The target is a DUF2931 domain-containing protein from Pseudomonas.

Target sequence: MTTYLQHLSFLASIACTSPGYRGRVEASELKPVRPGGNPFQPGEVLPNQTGWVTATDFPLSPQPFWFGCFRHADGSLGYEIRRWARHEAYHNYRLDLSQNSYVGLYAPGSEPLAHWWMGDVQFNGFTVEPGLHSRMHLLANRKKPLRAHTRRQVRDHWYCFLNAENGDVLEFTLDIQSVGEERR

Starting binder sequence: MSDEDEDLTEEELDEFYEKENKLAFELEKEAKKVTTEKEKKKLRKKYEKKFKKVMGDKYDYKSLFAHVFRM

In silico complex, binder last:
């Protein structure tokens, strides 16, 4: 039994600010420009949308996410997080966990396996207002902070998958762009 | 005099991605029921036909939904 709270829901991009993982949360893996001798543009990297959510230092435009606030029966505030990319693939798809606890994008309307909490381990909230909100953790189902797992180097750039069980715990900075956003 | 091939209006793009959403939802629901690589291969071929029919021949369903089959 949950209640949607539009006035505490917002659009934000997500920066990863942990040492060694400075970058952004994006809806893309990276792939190199075709192997086998690049005659014209050695060292190029392209985004590759596979449905996984990653952290990367590749200079993509910051990906906004919709954070939908829900009050749970115990009074706590949890979030549903969706990719906000109107007129593009994966728009409005939910961040959720795979069977191996990786974060992926799943169709709207499917039953979620995870809800998200933000703040320290005690789920203390922050004031929902536009601007930067630093030193945040994203916790799957209240208890499991998102971690960086399976880091990959693709030429001069890196990316890693996000995982609720394995890897190094990540700190995030939210850049809240607008508040009171409708669920779409 | 120029024609803008493949430039869809915002309304056409919304309709296009609503079709994707419905197919993705059904794919995810069916994918939860399969466990073997043989079953996954059959499911992938089934949805290859569905995505191609609804979204068009150039839609890259294999890349965009790779995560559904890599659990």
């Amino acid at each position: 039994m949950t209640t949607y709270l539009q006035h505490l829901s917002f659009l934000a991009s997500i920066a990863c600010t942990s040492p060694g993982y400075r970058g952004r949360v994006e809806a893309s893996e990276l792939k190199p420009v075709r192997p086998g001798g690049n005659p014209f543009q050695p060292g190029e990297v392209l985004p590759n949308q596979t449905g996984w959510v990653t952290a990367t230092d590749f200079p993509l435009s910051p990906q906004p996410f919709w954070f939908g606030c829900f009050r749970h029966a115990d009074g706590s505030l949890g979030y549903e997080i969706r990719r906000w990319a109107r007129h593009e693939a994966y728009h409005n798809y939910r961040l959720d966990l795979s069977q191996n606890s990786y974060v992926g994008l799943y169709a709207p309307g499917s039953e979620p396996l995870a809800h998200w909490w933000m703040g320290d381990v005690q789920f203390n909230g922050f004031t929902v207002e536009p601007g930067l909100h630093s030193r945040m953790h994203l916790l799957a189902n209240r208890k499991k902070p998102l971690r960086a797992h399976t880091r990959r180097q693709v030429r001069d750039h890196w990316y890693c998958f996000l995982n609720a069980e394995n890897g190094d715990v990540l700190e995030f900075t939210l850049d809240i762009q607008s508040v009171g956003e409708e669920r779409r | 005099m120029s024609d803008e091939d493949e430039d869809l209006t915002e309304e056409e793009l919304d309709e296009f991605y609503e079709k994707e959403n419905k197919l993705a939802f059904e794919l995810e629901k069916e994918a939860k029921k399969v466990t073997t690589e043989k079953e996954k291969k059959k499911l992938r071929k089934k949805y290859e036909k569905k995505f191609k029919k609804v979204m068009g021949d150039k839609y890259d369903y294999k890349s965009l939904f790779a995560h559904v089959f890599r659990m």

All structures here are computed, and every statement about binding rests on a prediction, not a measurement.

## Mutant 1

How does D14N/A24G/F65W/A66V compare with the starting binder, the first parent?

It is predicted to weaken binding greatly, and no reliable pose emerges. None of these binder positions, in helices 1 and 3, holds a steady target contact in the parent. Glycine can destabilize a helix and tryptophan needs room, so the fold may suffer, but no single replacement can be blamed.

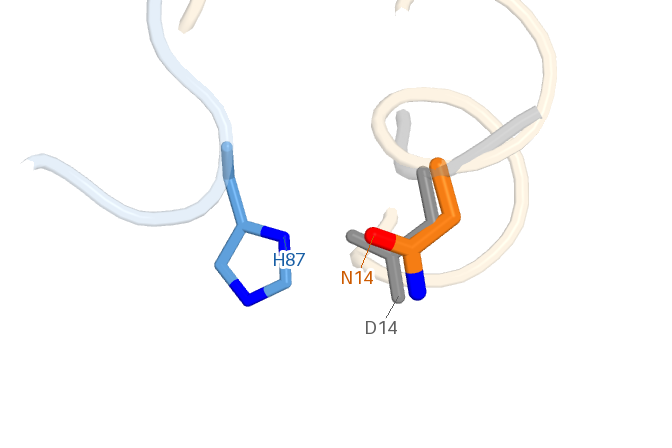
D14N near target His87, overlaid on the parent's pose, with the old side chain gray, the new one orange and target residues blue. Only one of the repeated predictions is pictured each time, with dashes for its possible hydrogen bonds; a bond that most other predictions lack is treated as absent in the text.

## Mutant 2

What does E10Q/N21Y/E28A/F65L do?

The predicted effect is strongly negative, and the binder's placement becomes uncertain. Of these binder residues, only Glu28 in helix 1 reaches the target in the parent, just grazing Ala107. So little contact does not explain the loss.

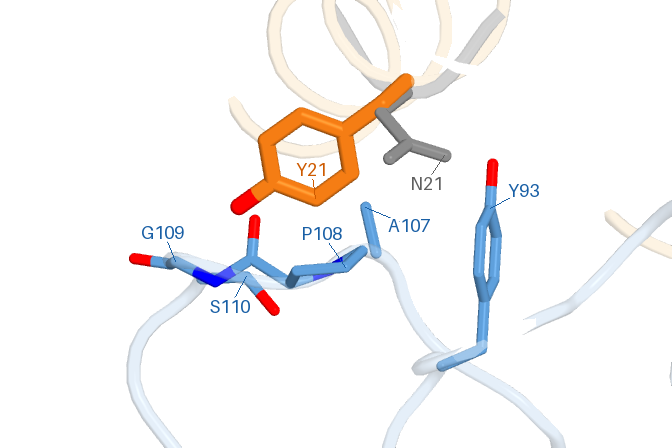
N21Y on the parent's pose, with target Tyr93 and Ala107 to Ser110.

## Mutant 3

How does A24L/E28I/F65M/R70L fare?

It underperforms badly in silico, with no dependable pose. The binder trades two charged residues, Glu28 and Arg70 of its terminal loop, for hydrophobic ones. Only Glu28 meets the target beforehand, and lightly, so the cause stays unclear.

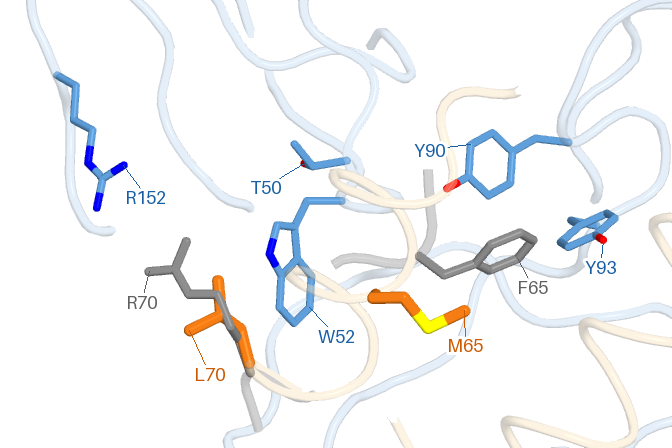
R70L and F65M on the parent's pose, near target Trp52, Tyr90 and Tyr93.

## Mutant 4

What follows from E10D/F25I/E28K/F65A?

Binding is predicted to weaken sharply, and the complex cannot be modelled with confidence. The charge at binder position 28 reverses and two aromatic rings disappear. Neither ring steadily touches the target in the parent, so any role they have may be in supporting the binder's shape.

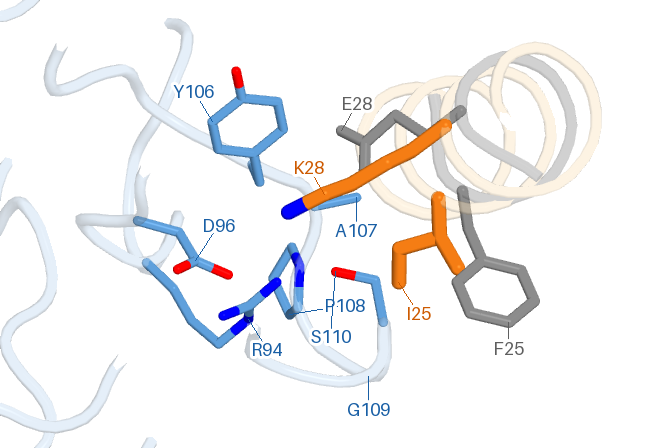
E28K and F25I on the parent's pose, beside target Arg94 and Tyr106 to Ser110.

## Mutant 5

What is the effect of L13E/E28N/K32I/R70H?

It is predicted to be very harmful, leaving no trustworthy pose. The binder again gives up Glu28, next to target Ala107, along with three residues that have no steady partner. The recurring loss of Glu28 is suggestive, but it has never been tested alone.

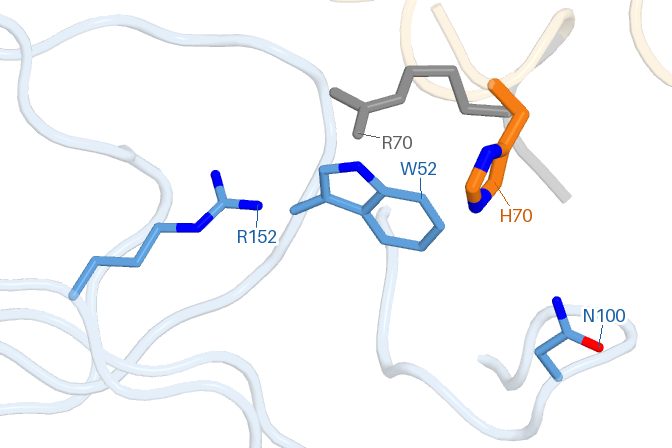
R70H on the parent's pose, near target Trp52, Asn100 and Arg152.

## Mutant 6

How does E10D/Y17K/E28K/K32R perform?

It is predicted to impair binding severely, again without a settled pose. Two new lysines make the binder's helix 1 more positive, which might suit this target poorly, though the parent's sparse contacts here cannot confirm that. The starting binder remains the parent.

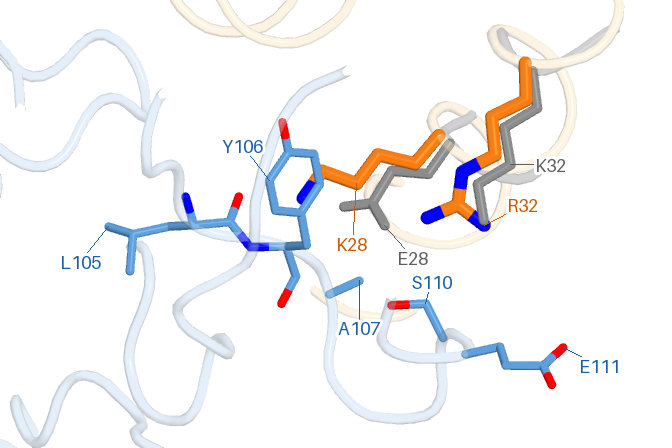
E28K and K32R on the parent's pose, near target Tyr106, Ala107 and Glu111.

## Mutant 7

What happens with E10H/L13Y/N21Y/S63M?

The predicted effect is about neutral, although the pose shifts. Binder His10 and Tyr13, at positions that had no steady contacts, now lie against target Val33 and hydrogen-bond to Glu44 and the Pro47 backbone, respectively. Binder Tyr21 finds no lasting partner. In helix 3, Ser63 only brushed target Thr50, whereas Met63 rests on Trp52 and Phe161. Binder Asp7 also gains a salt bridge to target Arg155. These new contacts bring no net predicted gain, and the parent stays.

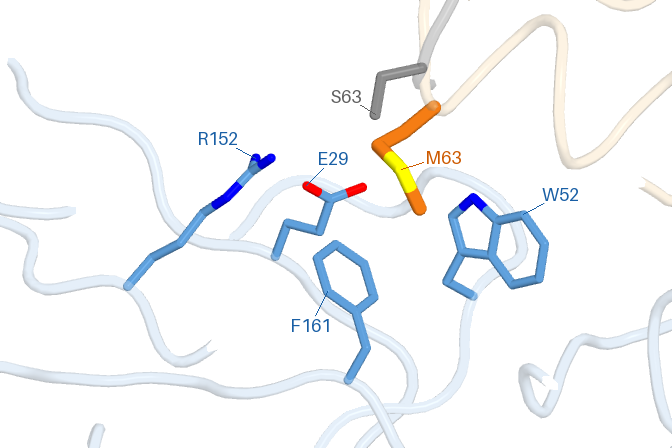
S63M near target Trp52 and Phe161, with the parent overlaid on the mutant's pose.

## Mutant 8

What does Y17H do?

It is predicted to improve binding. Binder Tyr17, in helix 1, had no steady contact, while His17 hydrogen-bonds to the backbone of target Arg86 and leans on His91. The pose shifts, and binder Glu10 and Asp14 both form salt bridges with Arg86. The compact, polar ring plausibly helps the acidic helix settle against this loop. This mutant becomes the parent.

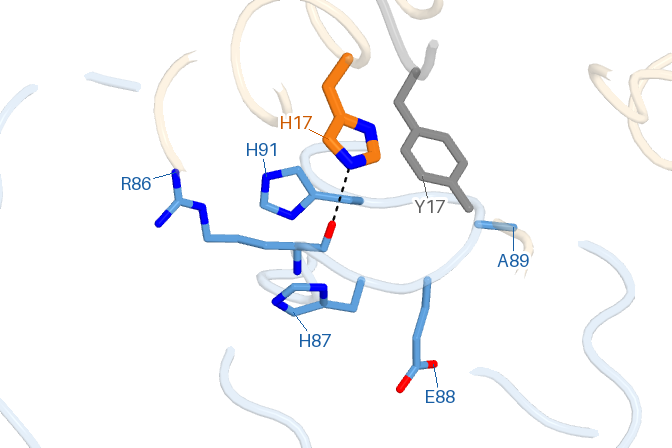
Y17H beside target Arg86, His87, Glu88, Ala89 and His91.

## Mutant 9

How does H67R compare with this parent?

It underperforms in silico. Binder His67, in helix 3, nestles against target Thr50, Gly51, Trp52 and Tyr106 and hydrogen-bonds to the Leu105 backbone. Arg67 keeps most of this and adds hydrogen bonds to Thr50 and Tyr106. Elsewhere, however, binder Glu10 and Met71 lose backbone hydrogen bonds to target Arg86 and Gln99, and Leu64 leaves Tyr90. The longer side chain may fit only by nudging the rest of the binder out of place.

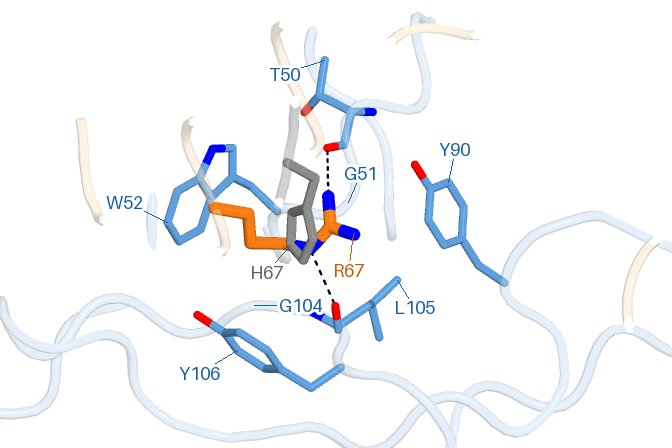
H67R among target Thr50, Gly51, Trp52, Leu105 and Tyr106.

## Mutant 10

What comes of E10Q/L13D/E28I/H67I?

The predicted effect is strongly negative, and no credible pose remains. All four binder residues engage the target in the parent: Glu10 pairs with Arg86, Leu13 rests on His87, Glu28 lies against Tyr106 and hydrogen-bonds to the Ala107 backbone, and His67 bonds to the Leu105 backbone. Glutamine lacks the charge and isoleucine side chains cannot hydrogen-bond, so several anchors probably fail together.

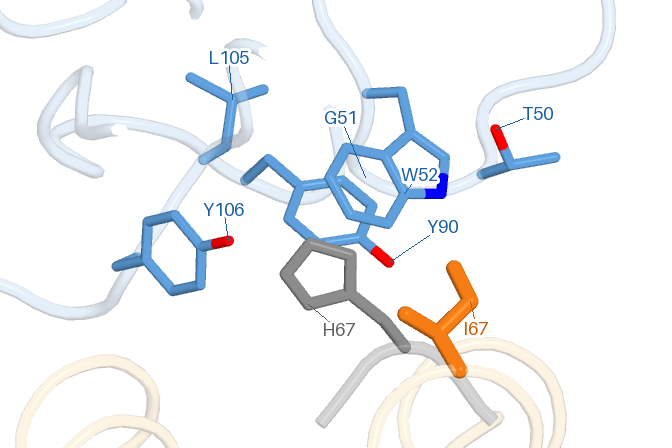
H67I on the parent's pose, among target Gly51, Trp52, Leu105 and Tyr106.

## Mutant 11

How does M1A/E10R/H17L/M71I fare?

It is predicted to weaken binding drastically, and its pose is unreliable. In the parent, binder Met1 touches target His87 and Glu88, and Met71 pairs backbone to backbone with Gln99. Arg10 would put a positive charge beside target Arg86, while Leu17 cannot make histidine's hydrogen bond. Both are plausible causes, but neither is isolated.

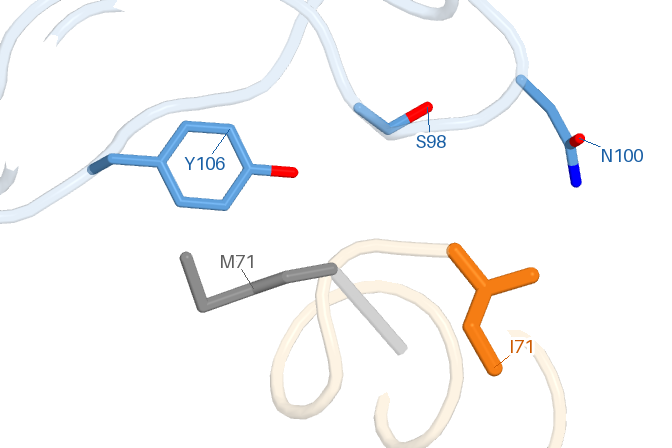
M71I near target Ser98, Asn100 and Tyr106.

## Mutant 12

What does E10D change?

Binding is predicted to weaken. Binder Glu10 forms a salt bridge and a backbone hydrogen bond with target Arg86, which Asp10 scarcely reaches. Binder Glu20 also loses touch with target Tyr93. Aspartate has the same charge but is one carbon shorter, so reach appears to matter here.

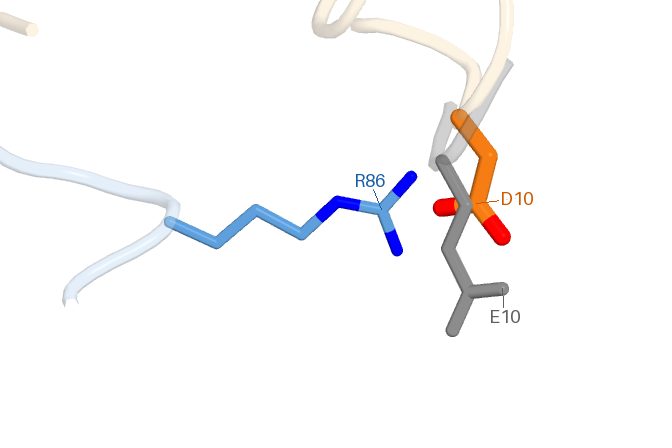
E10D beside target Arg86.

## Mutant 13

What is the result of E10D/E28D/S63T/H67L?

It is predicted to be very harmful, with no convincing pose. Besides E10D, already unfavorable alone, it shortens binder Glu28 at target Ala107 and removes the His67 ring that bonds to the Leu105 backbone. Binder Ser63 has no steady contact to lose. The larger drop suggests that the added replacements together compound the damage.

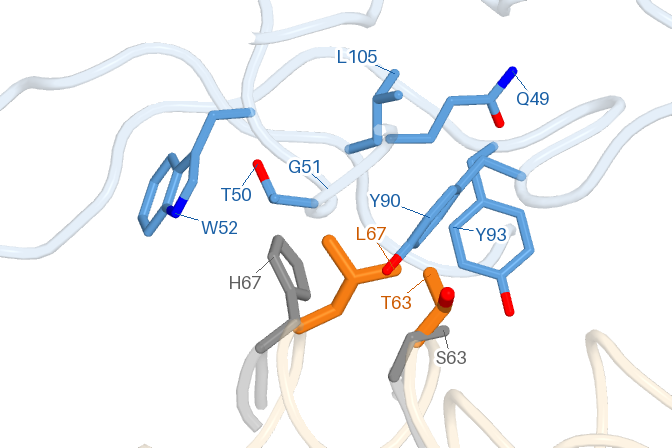
H67L and S63T on the parent's pose, near target Thr50, Trp52, Tyr90 and Leu105.

## Mutant 14

How does L13E perform?

It underperforms by a wide margin in silico. Binder Leu13, in helix 1, rests against target His87. Glu13 instead hydrogen-bonds to His87 and forms a salt bridge with Arg86, but binder Glu10 loses its own bridge to that arginine. The new acid probably competes with its neighbor while giving up a useful nonpolar contact. The Y17H mutant remains the parent.

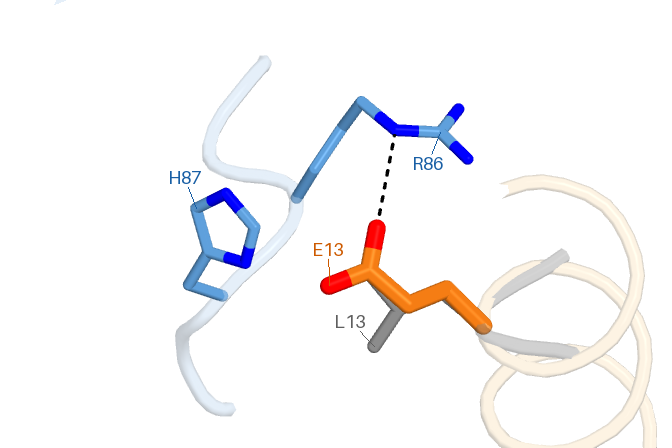
L13E beside target Arg86 and His87.

## Mutant 15

What happens with F25Y/K42A/L64K/M71R?

The predicted effect is positive. Binder Phe25 lay on target Ala107, and Tyr25 lies on Gly109 of the same loop. Binder Lys64 keeps leucine's contact with target Tyr90, adds a backbone hydrogen bond to it and reaches Ala89; lysine's long carbon chain can pack much as leucine does. Binder Arg71 retains the backbone pairing with target Gln99, position 42 in helix 2 stays out of contact, and Glu20 leaves target Tyr93. No single replacement can claim the gain, and all four pass into the new parent.

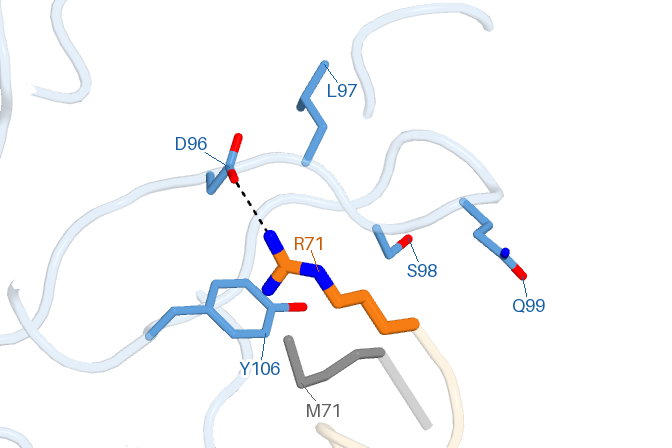
M71R near target Asp96, Ser98, Gln99 and Tyr106.

## Mutant 16

What does N21W do to this parent?

It is predicted to impair binding greatly. Binder Asn21, in helix 1, sits against target Pro108, whereas Trp21 meets Lys31 and Pro32 in a different pose altogether. The large ring probably cannot fit the original site. That would agree with mutant 7, where tyrosine here found no steady partner in a shifted pose.

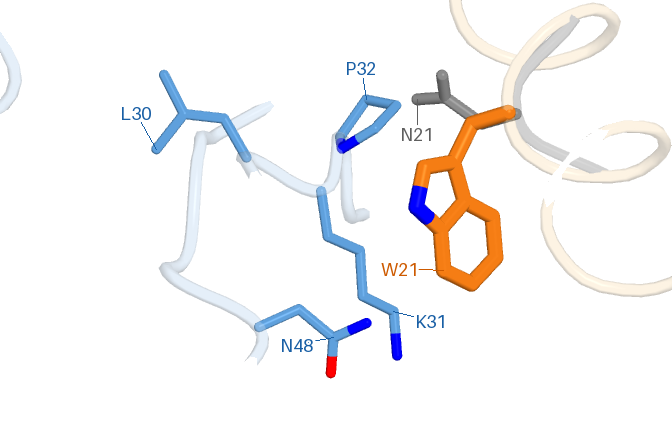
N21W near target Lys31 and Pro32, with the parent overlaid on the mutant's pose.

## Mutant 17

What is the effect of Y25K?

Predicted binding falls steeply, and the binder's position is no longer well defined. Binder Tyr25 covers target Gly109, and glycine leaves its backbone open to a flat ring. Phenylalanine also lay against this loop, so a flexible, charged lysine likely lacks the aromatic surface needed. The parent is unchanged.

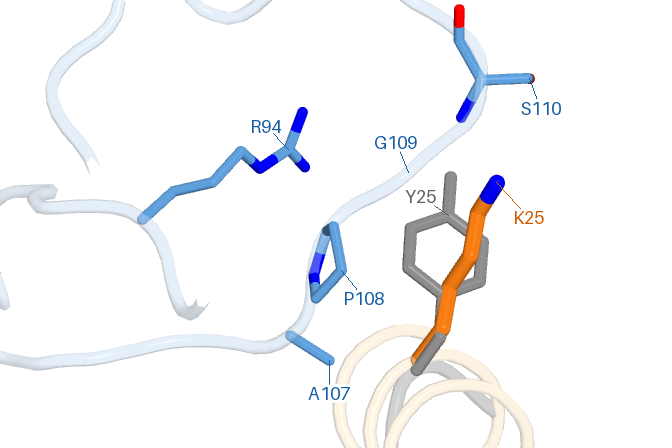
Y25K on the parent's pose, near target Arg94 and Ala107 to Ser110.

## Mutant 18

How does H17Y/D57E/S63L/R70A fare?

It outperforms the parent in silico. Binder His17 contacted target Arg86 and His91, while the restored Tyr17 spreads over His87, Glu88 and Ala89 and hydrogen-bonds to the Ala89 backbone. Binder Glu10 and Asp14 exchange their Arg86 salt bridges for hydrogen bonds to His87.

Binder Leu63 packs against target Thr50, where serine only skimmed Tyr90. The light contact at binder position 70 moves from target Trp52 to Ser98, Gln99 and Asn100, and loop position 57 stays out of contact. The replacements cannot be credited separately, and all are kept. Since histidine outperformed tyrosine earlier, the preference at position 17 may depend on the rest of the binder.

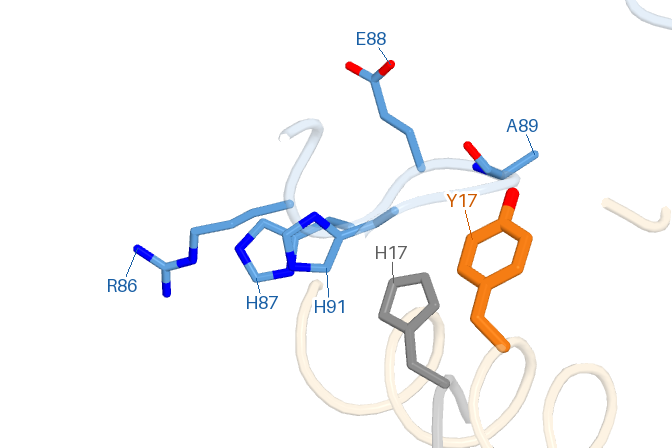
H17Y beside target Arg86, His87, Glu88, Ala89 and His91.

## The resulting binder

Mutant 18 is the best design overall, with a confidently modelled interface and much stronger predicted binding than the start. It carries F25Y/K42A/D57E/S63L/L64K/R70A/M71R.

Final binder sequence: MSDEDEDLTEEELDEFYEKENKLAYELEKEAKKVTTEKEKKALRKKYEKKFKKVMGEKYDYKLKFAHVFAR

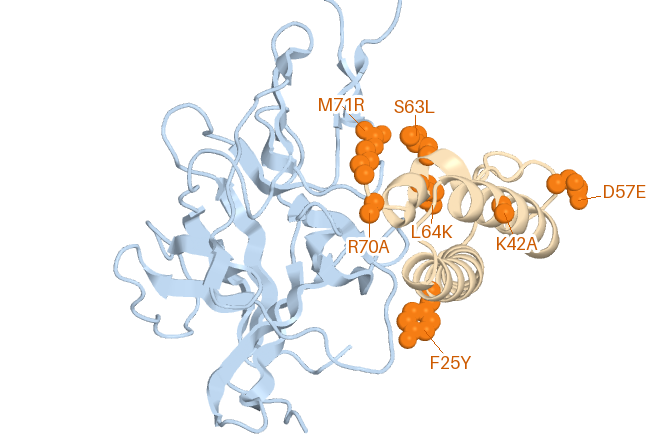
The final complex, with the target pale blue, the binder pale orange and side chains that differ from the start as orange spheres.

## What this target wants

The predictions favor a binder that engages the target with two helices. Along helix 1, they favor glutamate at 10, nonpolar leucine at 13 and aspartate at 14, facing target Arg86 or His87, and a hydrogen-bonding ring at 17 against the same loop. Further along come a small polar Asn21 at target Tyr93 and Pro108, an aromatic ring at 25 over Gly109, and Glu28 at Tyr106 and Ala107.

In helix 3, they favor His67, which lies against target Gly51, Trp52 and Tyr106 and bonds to the Thr50 and Leu105 backbones. Binder Leu63, Lys64 and Phe65 add packing on target Thr50, Tyr90 and Tyr93, respectively. The evidence for these three, and for Asp14 and Glu28, comes only from contacts and combined replacements.

Single replacements argue against a shorter acid at binder position 10, an acid at 13, tryptophan at 21, lysine at 25 and arginine at 67. The predictions also disfavor gaining a local hydrogen bond or salt bridge at the expense of contacts elsewhere.